# Mutating a nanobody against a bacterial acylphosphatase

A glutamate juts from a helix of this acylphosphatase from Chitinophagaceae, with a tryptophan and a methionine about one turn away. The starting binder, a nanobody, lay across that helix.

Target sequence: MQKTVAITVRGKVQGVWFRRYTLEKAQQLLLTGTVRNTPDGDVAVVATGTEDQLADFIEWCWMGSPKSKVTSVTVEDKELQKFEGFEVVR

Starting nanobody: EVQLQASGGGLVQPGGSLRLSCAASGITSSINAMSWYRQAPGKQREVVATIFSSGRIYYQDSVEGRFTISRDMAKNTVYLQMNSLKPEDTAVYFCNAAVGRWMNDRYWGQGTQVTVSS

Computed backbone of the complex, before any changes:
Amino acid sequence: MQKTVAITVRGKVQGVWFRRYTLEKAQQLLLTGTVRNTPDGDVAVVATGTEDQLADFIEWCWMGSPKSKVTSVTVEDKELQKFEGFEVVR
Amino acid sequence: EVQLQASGGGLVQPGGSLRLSCAASGITSSINAMSWYRQAPGKQREVVATIFSSGRIYYQDSVEGRFTISRDMAKNTVYLQMNSLKPEDTAVYFCNAAVGRWMNDRYWGQGTQVTVSS
């Protein structure tokens, strides 16, 4: 059963290759969706996958990229949304 | 009501060991992650180690190889074995529990002081 979530990652998360690592992790977990930097310095993800795939991904978000310092991860359930793959967007 | 009770702090010489424990009570939902944080005077609180319900473990670089986090699921208790302690490890240590599938609800314990000094 697939679900869609919106994830906001806060901390030192821009300028640290976060979106590139996010893309790699999402592909490993077979998630679809998008990742982007926000104007207020956060990283925003919309991801579709199974509940277990999403839970594993959210655990990763708390760890972040090697140079990041993640201070907060907030997750909202969304209505199911389909994507062709996983991509970094602006 | 969820409560976390941390214990095991103390005064120890450099190179010594301590074992912290943190028991959670009042839990009505599954705990999806338990963590140890620390805060030294004048510094921001920082994560030391986390154990997730998946079994995945995270360590801060400065403690990896010296500290071990573990969990007793039956007791809802998390432990931090701290070996090869250094003066830089001196801080108040706090436990944290993240509850719910997405780990949005987080609860903090009271701190326990760890002092590493000659």

Structures and outcomes alike were computed, with each effect resting on how well a predicted interface scored and none on experiment. Residues are numbered sequentially along each chain, without an antibody scheme. Every mutation was made in the binder, on the best design so far, called the working design.

## Trial 1

Arg101 to Pro and Met103 to Tyr changed CDR3 together. The arginine had formed salt bridges with target Glu51 and Asp52, and the methionine had rested on target Ile58 and Glu59. One would expect this variant to bind far more weakly than the start. No reliable pose emerged, and the two effects could not be separated.

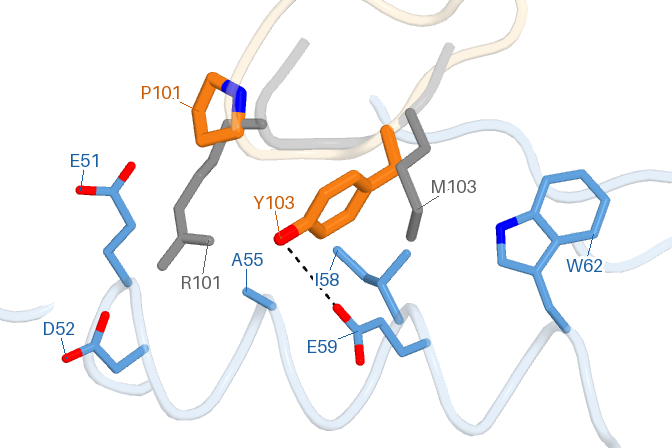
Arg101 to Pro and Met103 to Tyr near target Glu51, Asp52, Ile58 and Glu59, with old side chains gray, new ones orange and target residues blue. The close-ups each come from a single predicted structure, whose polar contacts are dashed; some don't hold up in repeat predictions, and the text doesn't count them.

## Trial 2

Met103 to Tyr was tried alone, again replacing the side chain on target Ile58 and Glu59. On this prediction, binding would be much weaker. The pose was again uncertain, perhaps because a rigid ring could not fit where flexible methionine had.

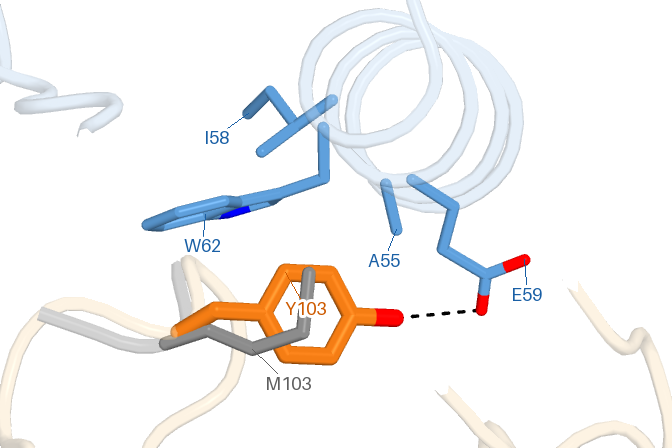
Met103 to Tyr beside target Ile58, Glu59 and Trp62.

## Trial 3

Ser54 to Ala removed a CDR2 hydroxyl that hydrogen-bonded to target Glu59. The resulting complex was likely looser. Alanine made no steady contact, and binder Arg56 lost its salt bridge to target Asp56, suggesting that the hydroxyl supported this pose.

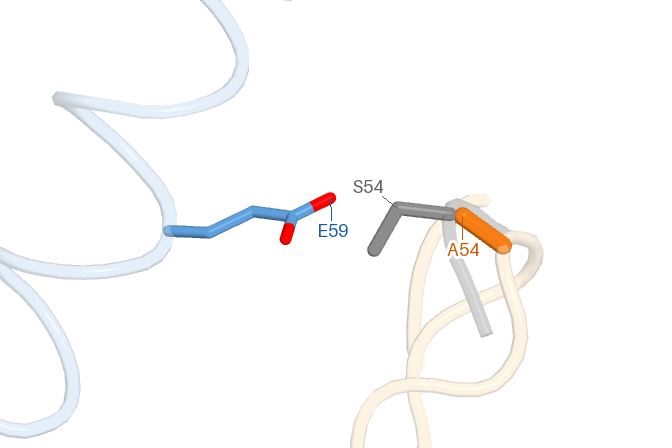
Ser54 to Ala beside target Glu59.

## Trial 4

Phe52 to Leu replaced a CDR2 ring lying against target Glu59 and Trp62. The mutation seemed to help predicted binding and entered the working design. Leucine packed on target Asp56 and Glu59, and the pose shifted, bringing binder Ala33 onto target Glu59 and binder Val47 onto target Met63. The smaller side chain probably allowed a better seating, even though binder Ser54 and Arg56 lost their polar links to the glutamate.

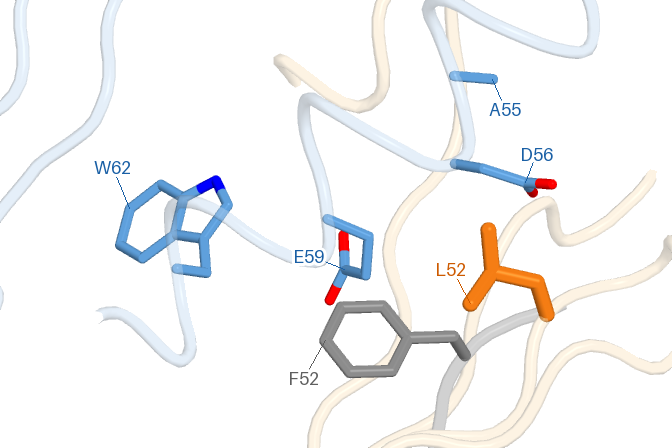
Phe52 to Leu among target Asp56, Glu59 and Trp62.

## Trial 5

Ala33 to Ile, in CDR1, came with Tyr58 to Asn, in CDR2. The alanine had touched target Glu59, while the tyrosine had packed on target Lys25 and Trp60 and hydrogen-bonded to the Asp56 backbone. One would expect weaker binding than with the working design. In a shifted pose, isoleucine met target Trp62 and asparagine met target Met63. Either added bulk or the missing ring could have been responsible.

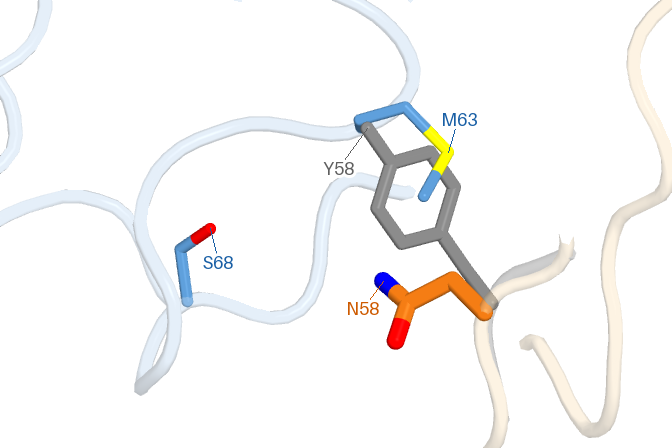
Tyr58 to Asn near target Met63 and Ser68, with the old binder laid onto the new pose.

## Trial 6

Arg101 to Leu replaced a side chain that now formed salt bridges with target Glu51 and Asp77, close to the like-charged Lys3. This was predicted to weaken binding greatly. No dependable pose was found, plausibly because leucine offered these carboxylates no charged partner.

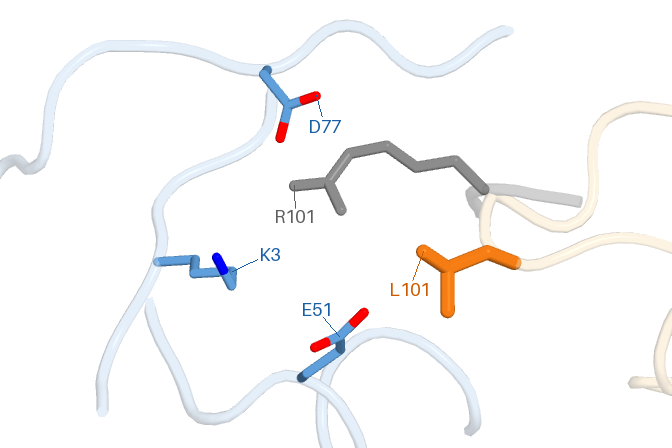
Arg101 to Leu near target Lys3, Glu51 and Asp77, with the variant laid onto the earlier pose.

## Trial 7

Thr50 to Leu and Tyr58 to Asp altered CDR2, where threonine had touched target Glu59 and tyrosine had lain against target Lys25 and Trp60. The complex was likely far looser. Leucine packed on target Asp56 and Glu59, but the new aspartate sat near that same Asp56. Repulsion and lost aromatic packing were plausible causes, although neither mutation was tested alone.

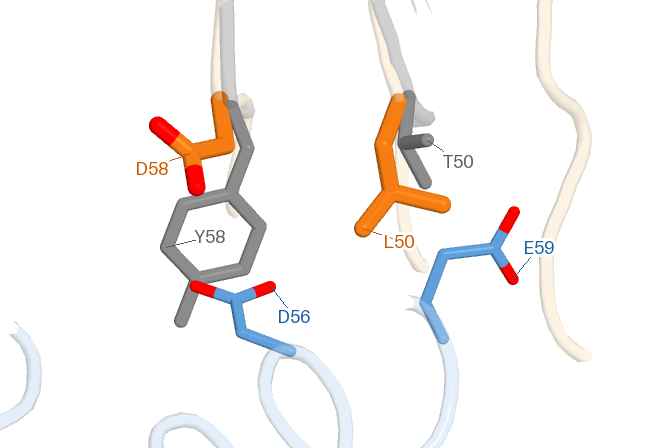
Thr50 to Leu and Tyr58 to Asp near target Asp56 and Glu59, with the old binder laid onto the new pose.

## Trial 8

Ser54 to Tyr enlarged a residue that now only grazed target Asp56. The change seemed to hurt predicted binding. Tyrosine merely brushed target Asp52, and binder Asp61 lost contact with target Pro66. The contacts offered little further explanation.

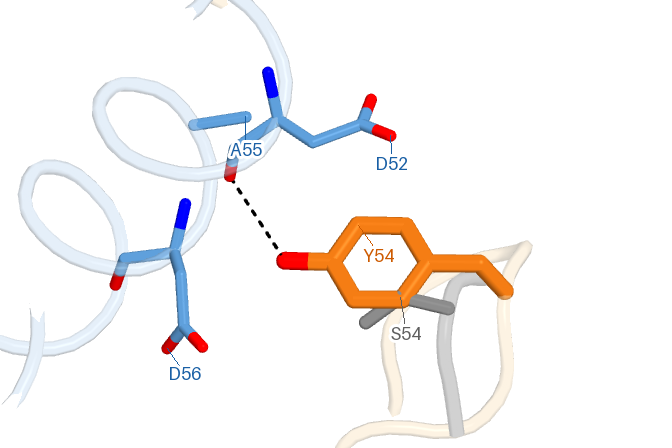
Ser54 to Tyr near target Asp52, Ala55 and Asp56.

## Trial 9

Arg101 to Ile put a branched hydrocarbon in place of the partner of target Glu51 and Asp77. One would expect much weaker binding. As with leucine, the model could not place the binder confidently, reinforcing the inference that the charge mattered.

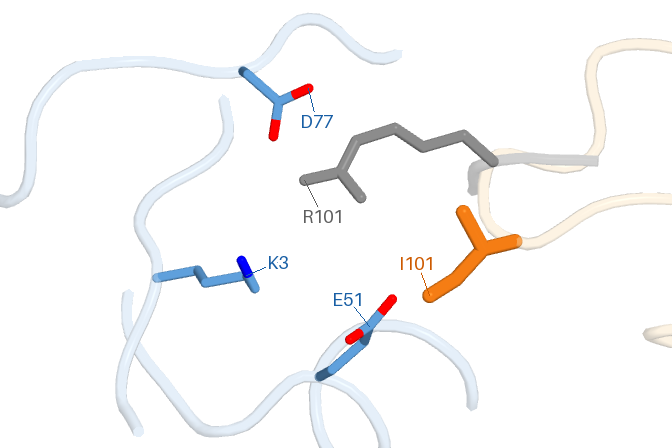
Arg101 to Ile near target Lys3, Glu51 and Asp77, with the variant laid onto the earlier pose.

## Trial 10

Thr50 to Ile changed a small polar residue resting on target Glu59. On this prediction, binding would be much stronger, and the mutation joined Leu52 in the working design. Isoleucine kept that contact and also reached target Met63. It probably preserved threonine's branched shape while adding a nonpolar surface suited to methionine.

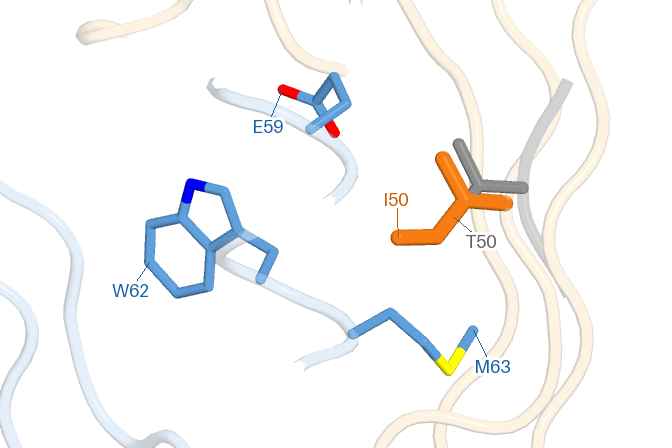
Thr50 to Ile beside target Glu59, Trp62 and Met63.

## Trial 11

Arg56 to Glu and Arg106 to Ile removed two positive charges. Arg56, in CDR2, had paired with target Asp56, while Arg106, in CDR3, had paired with target Glu59 and packed on Trp62. The complex was likely far looser, and no credible pose remained. Losing both salt bridges and presenting a carboxylate to an acidic helix could explain this, though each mutation's share was unknown.

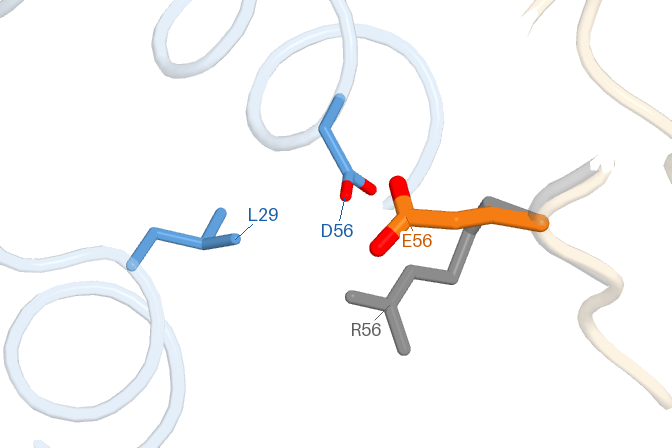
Arg56 to Glu near target Leu29 and Asp56, with the variant laid onto the earlier pose.

## Trial 12

Leu52 to Phe restored the original ring where leucine had touched target Asp56 and Glu59. The reversal seemed to hurt predicted binding badly. The pose shifted, and although phenylalanine touched target Glu59, binder Ala33 and Ile50 no longer did. The ring apparently kept its neighbours from settling against the helix.

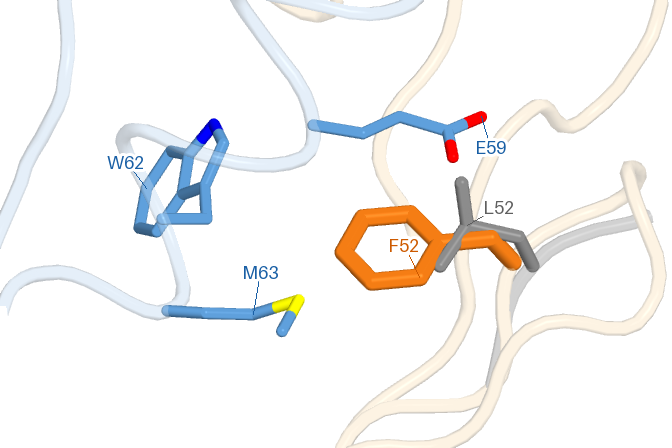
Leu52 to Phe near target Glu59, Trp62 and Met63, with the old binder laid onto the new pose.

## Trial 13

Ala98 to Leu enlarged a CDR3 residue with only a glancing contact to target Glu59. One would expect far weaker binding. The pose became unreliable, perhaps because leucine crowded the interface or disturbed the loop's base.

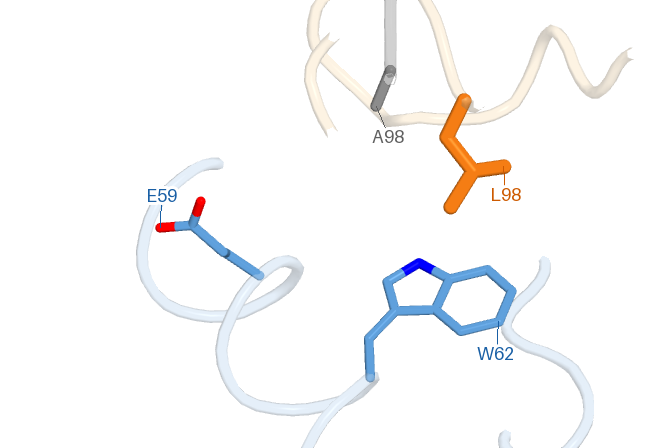
Ala98 to Leu near target Glu59 and Trp62.

## Trial 14

Ile50 to Tyr and Arg101 to Tyr replaced, respectively, packing on target Glu59 and Met63 and salt bridges to target Glu51 and Asp77. Binding was predicted to be much weaker. Tyr50 hydrogen-bonded to target Asp56, and Tyr101 to target Lys3 and Glu51. These bonds apparently could not make up for the lost methionine contact and charge pairing.

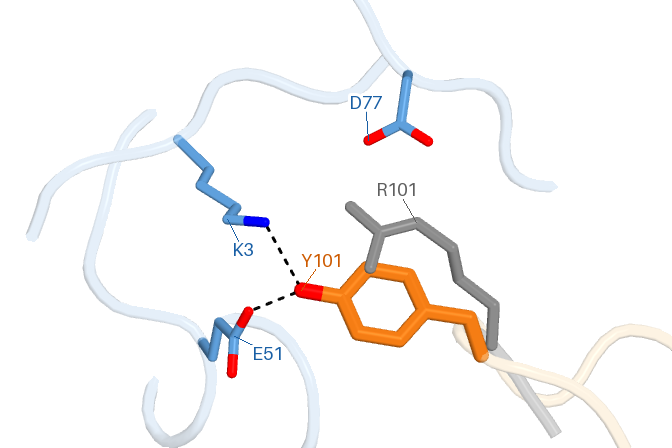
Arg101 to Tyr among target Lys3, Glu51 and Asp77.

## Trial 15

Tyr58 to Arg replaced the ring that packed on target Lys25 and Trp60 and hydrogen-bonded to Asp56. The complex was likely far looser. Arginine gained a salt bridge with target Asp56 but sat near the positive Lys25 and lost the packing. Together with the asparagine and aspartate variants, this suggested that the ring itself was valuable.

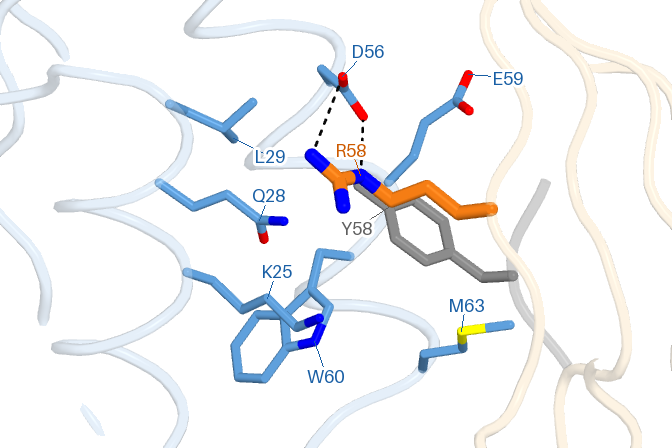
Tyr58 to Arg among target Lys25, Asp56 and Trp60.

## Trial 16

Tyr59 to Leu, in CDR2, accompanied Trp102 to Tyr, in CDR3. Tyr59 had scarcely touched target Met63. Trp102 had nestled among target Lys3, Val5, Glu51, Leu54, Ile58 and Val75, hydrogen-bonding to Asp77. The pair seemed to help predicted binding, and both were carried forward.

Leu59 remained peripheral. Tyr102 kept the hydrogen bond and gained packing on target Ala55 and Asp77, while giving up Ile58 and Val75. Binder Met103 picked up target Val75, and binder Arg101 traded target Asp77 for Asp52, moving clear of Lys3. This rearrangement may explain the gain, but neither mutation was isolated.

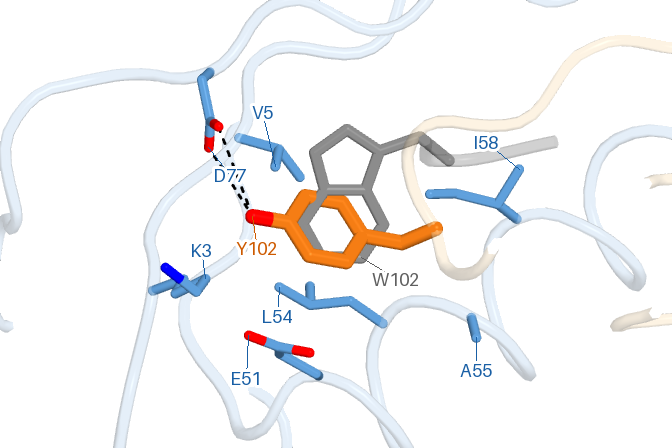
Trp102 to Tyr among target Val5, Glu51, Leu54 and Asp77.

## Trial 17

Tyr102 to Trp and Arg106 to Gln changed the ring bonded to target Asp77 and the arginine contacting target Glu59 and Trp62. One would expect far weaker binding, and no trustworthy pose emerged. Because earlier designs had accommodated tryptophan, suspicion fell on the lost arginine, though without a separate test.

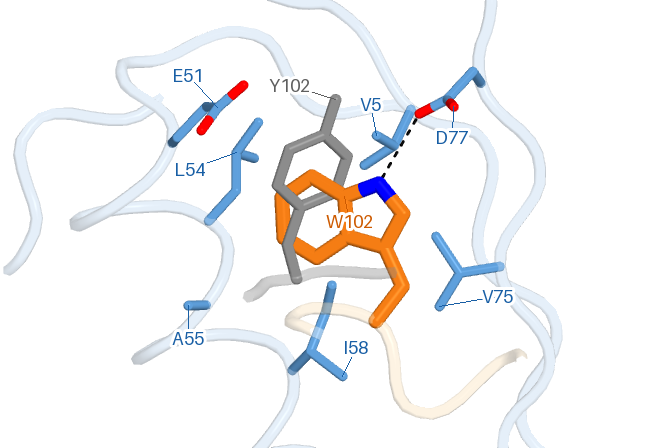
Tyr102 to Trp among target Val5, Leu54, Val75 and Asp77.

## What this target wants

The best design came from trial 16 and carried Thr50 to Ile, Phe52 to Leu, Tyr59 to Leu and Trp102 to Tyr. It had a confidently modelled interface and was predicted to bind far more tightly than the start.

Final nanobody: EVQLQASGGGLVQPGGSLRLSCAASGITSSINAMSWYRQAPGKQREVVAIILSSGRIYLQDSVEGRFTISRDMAKNTVYLQMNSLKPEDTAVYFCNAAVGRYMNDRYWGQGTQVTVSS

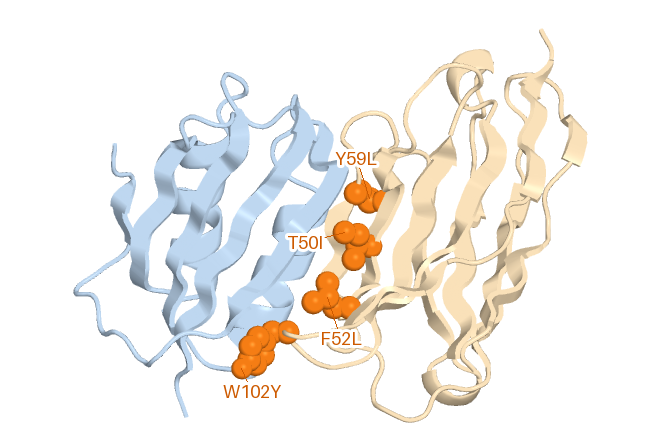
The final complex, with the target pale blue, the binder pale orange and side chains that differ from the start as orange spheres.

The predictions favored medium-sized aliphatic side chains against the target helix, with binder Ile50 on Glu59 and Met63, and binder Leu52 on Asp56 and Glu59. They also favored aromatic residues able to donate a hydrogen bond: binder Tyr58 by target Lys25 and Trp60, and binder Tyr102 between helix and strands, reaching target Asp77.

The target's acidic surface appeared to want positive partners. The evidence was clearest for binder Arg101, near target Glu51 and Asp52, while binder Arg56 and Arg106 were changed only in pairs of mutations.

The predictions argued against rings at binder positions 52 and 103, extra bulk at 98, replacing Ser54 with alanine or tyrosine, and removing the charge at 101. They also discouraged trading the ring at 58 for a charge, even one that made a new salt bridge.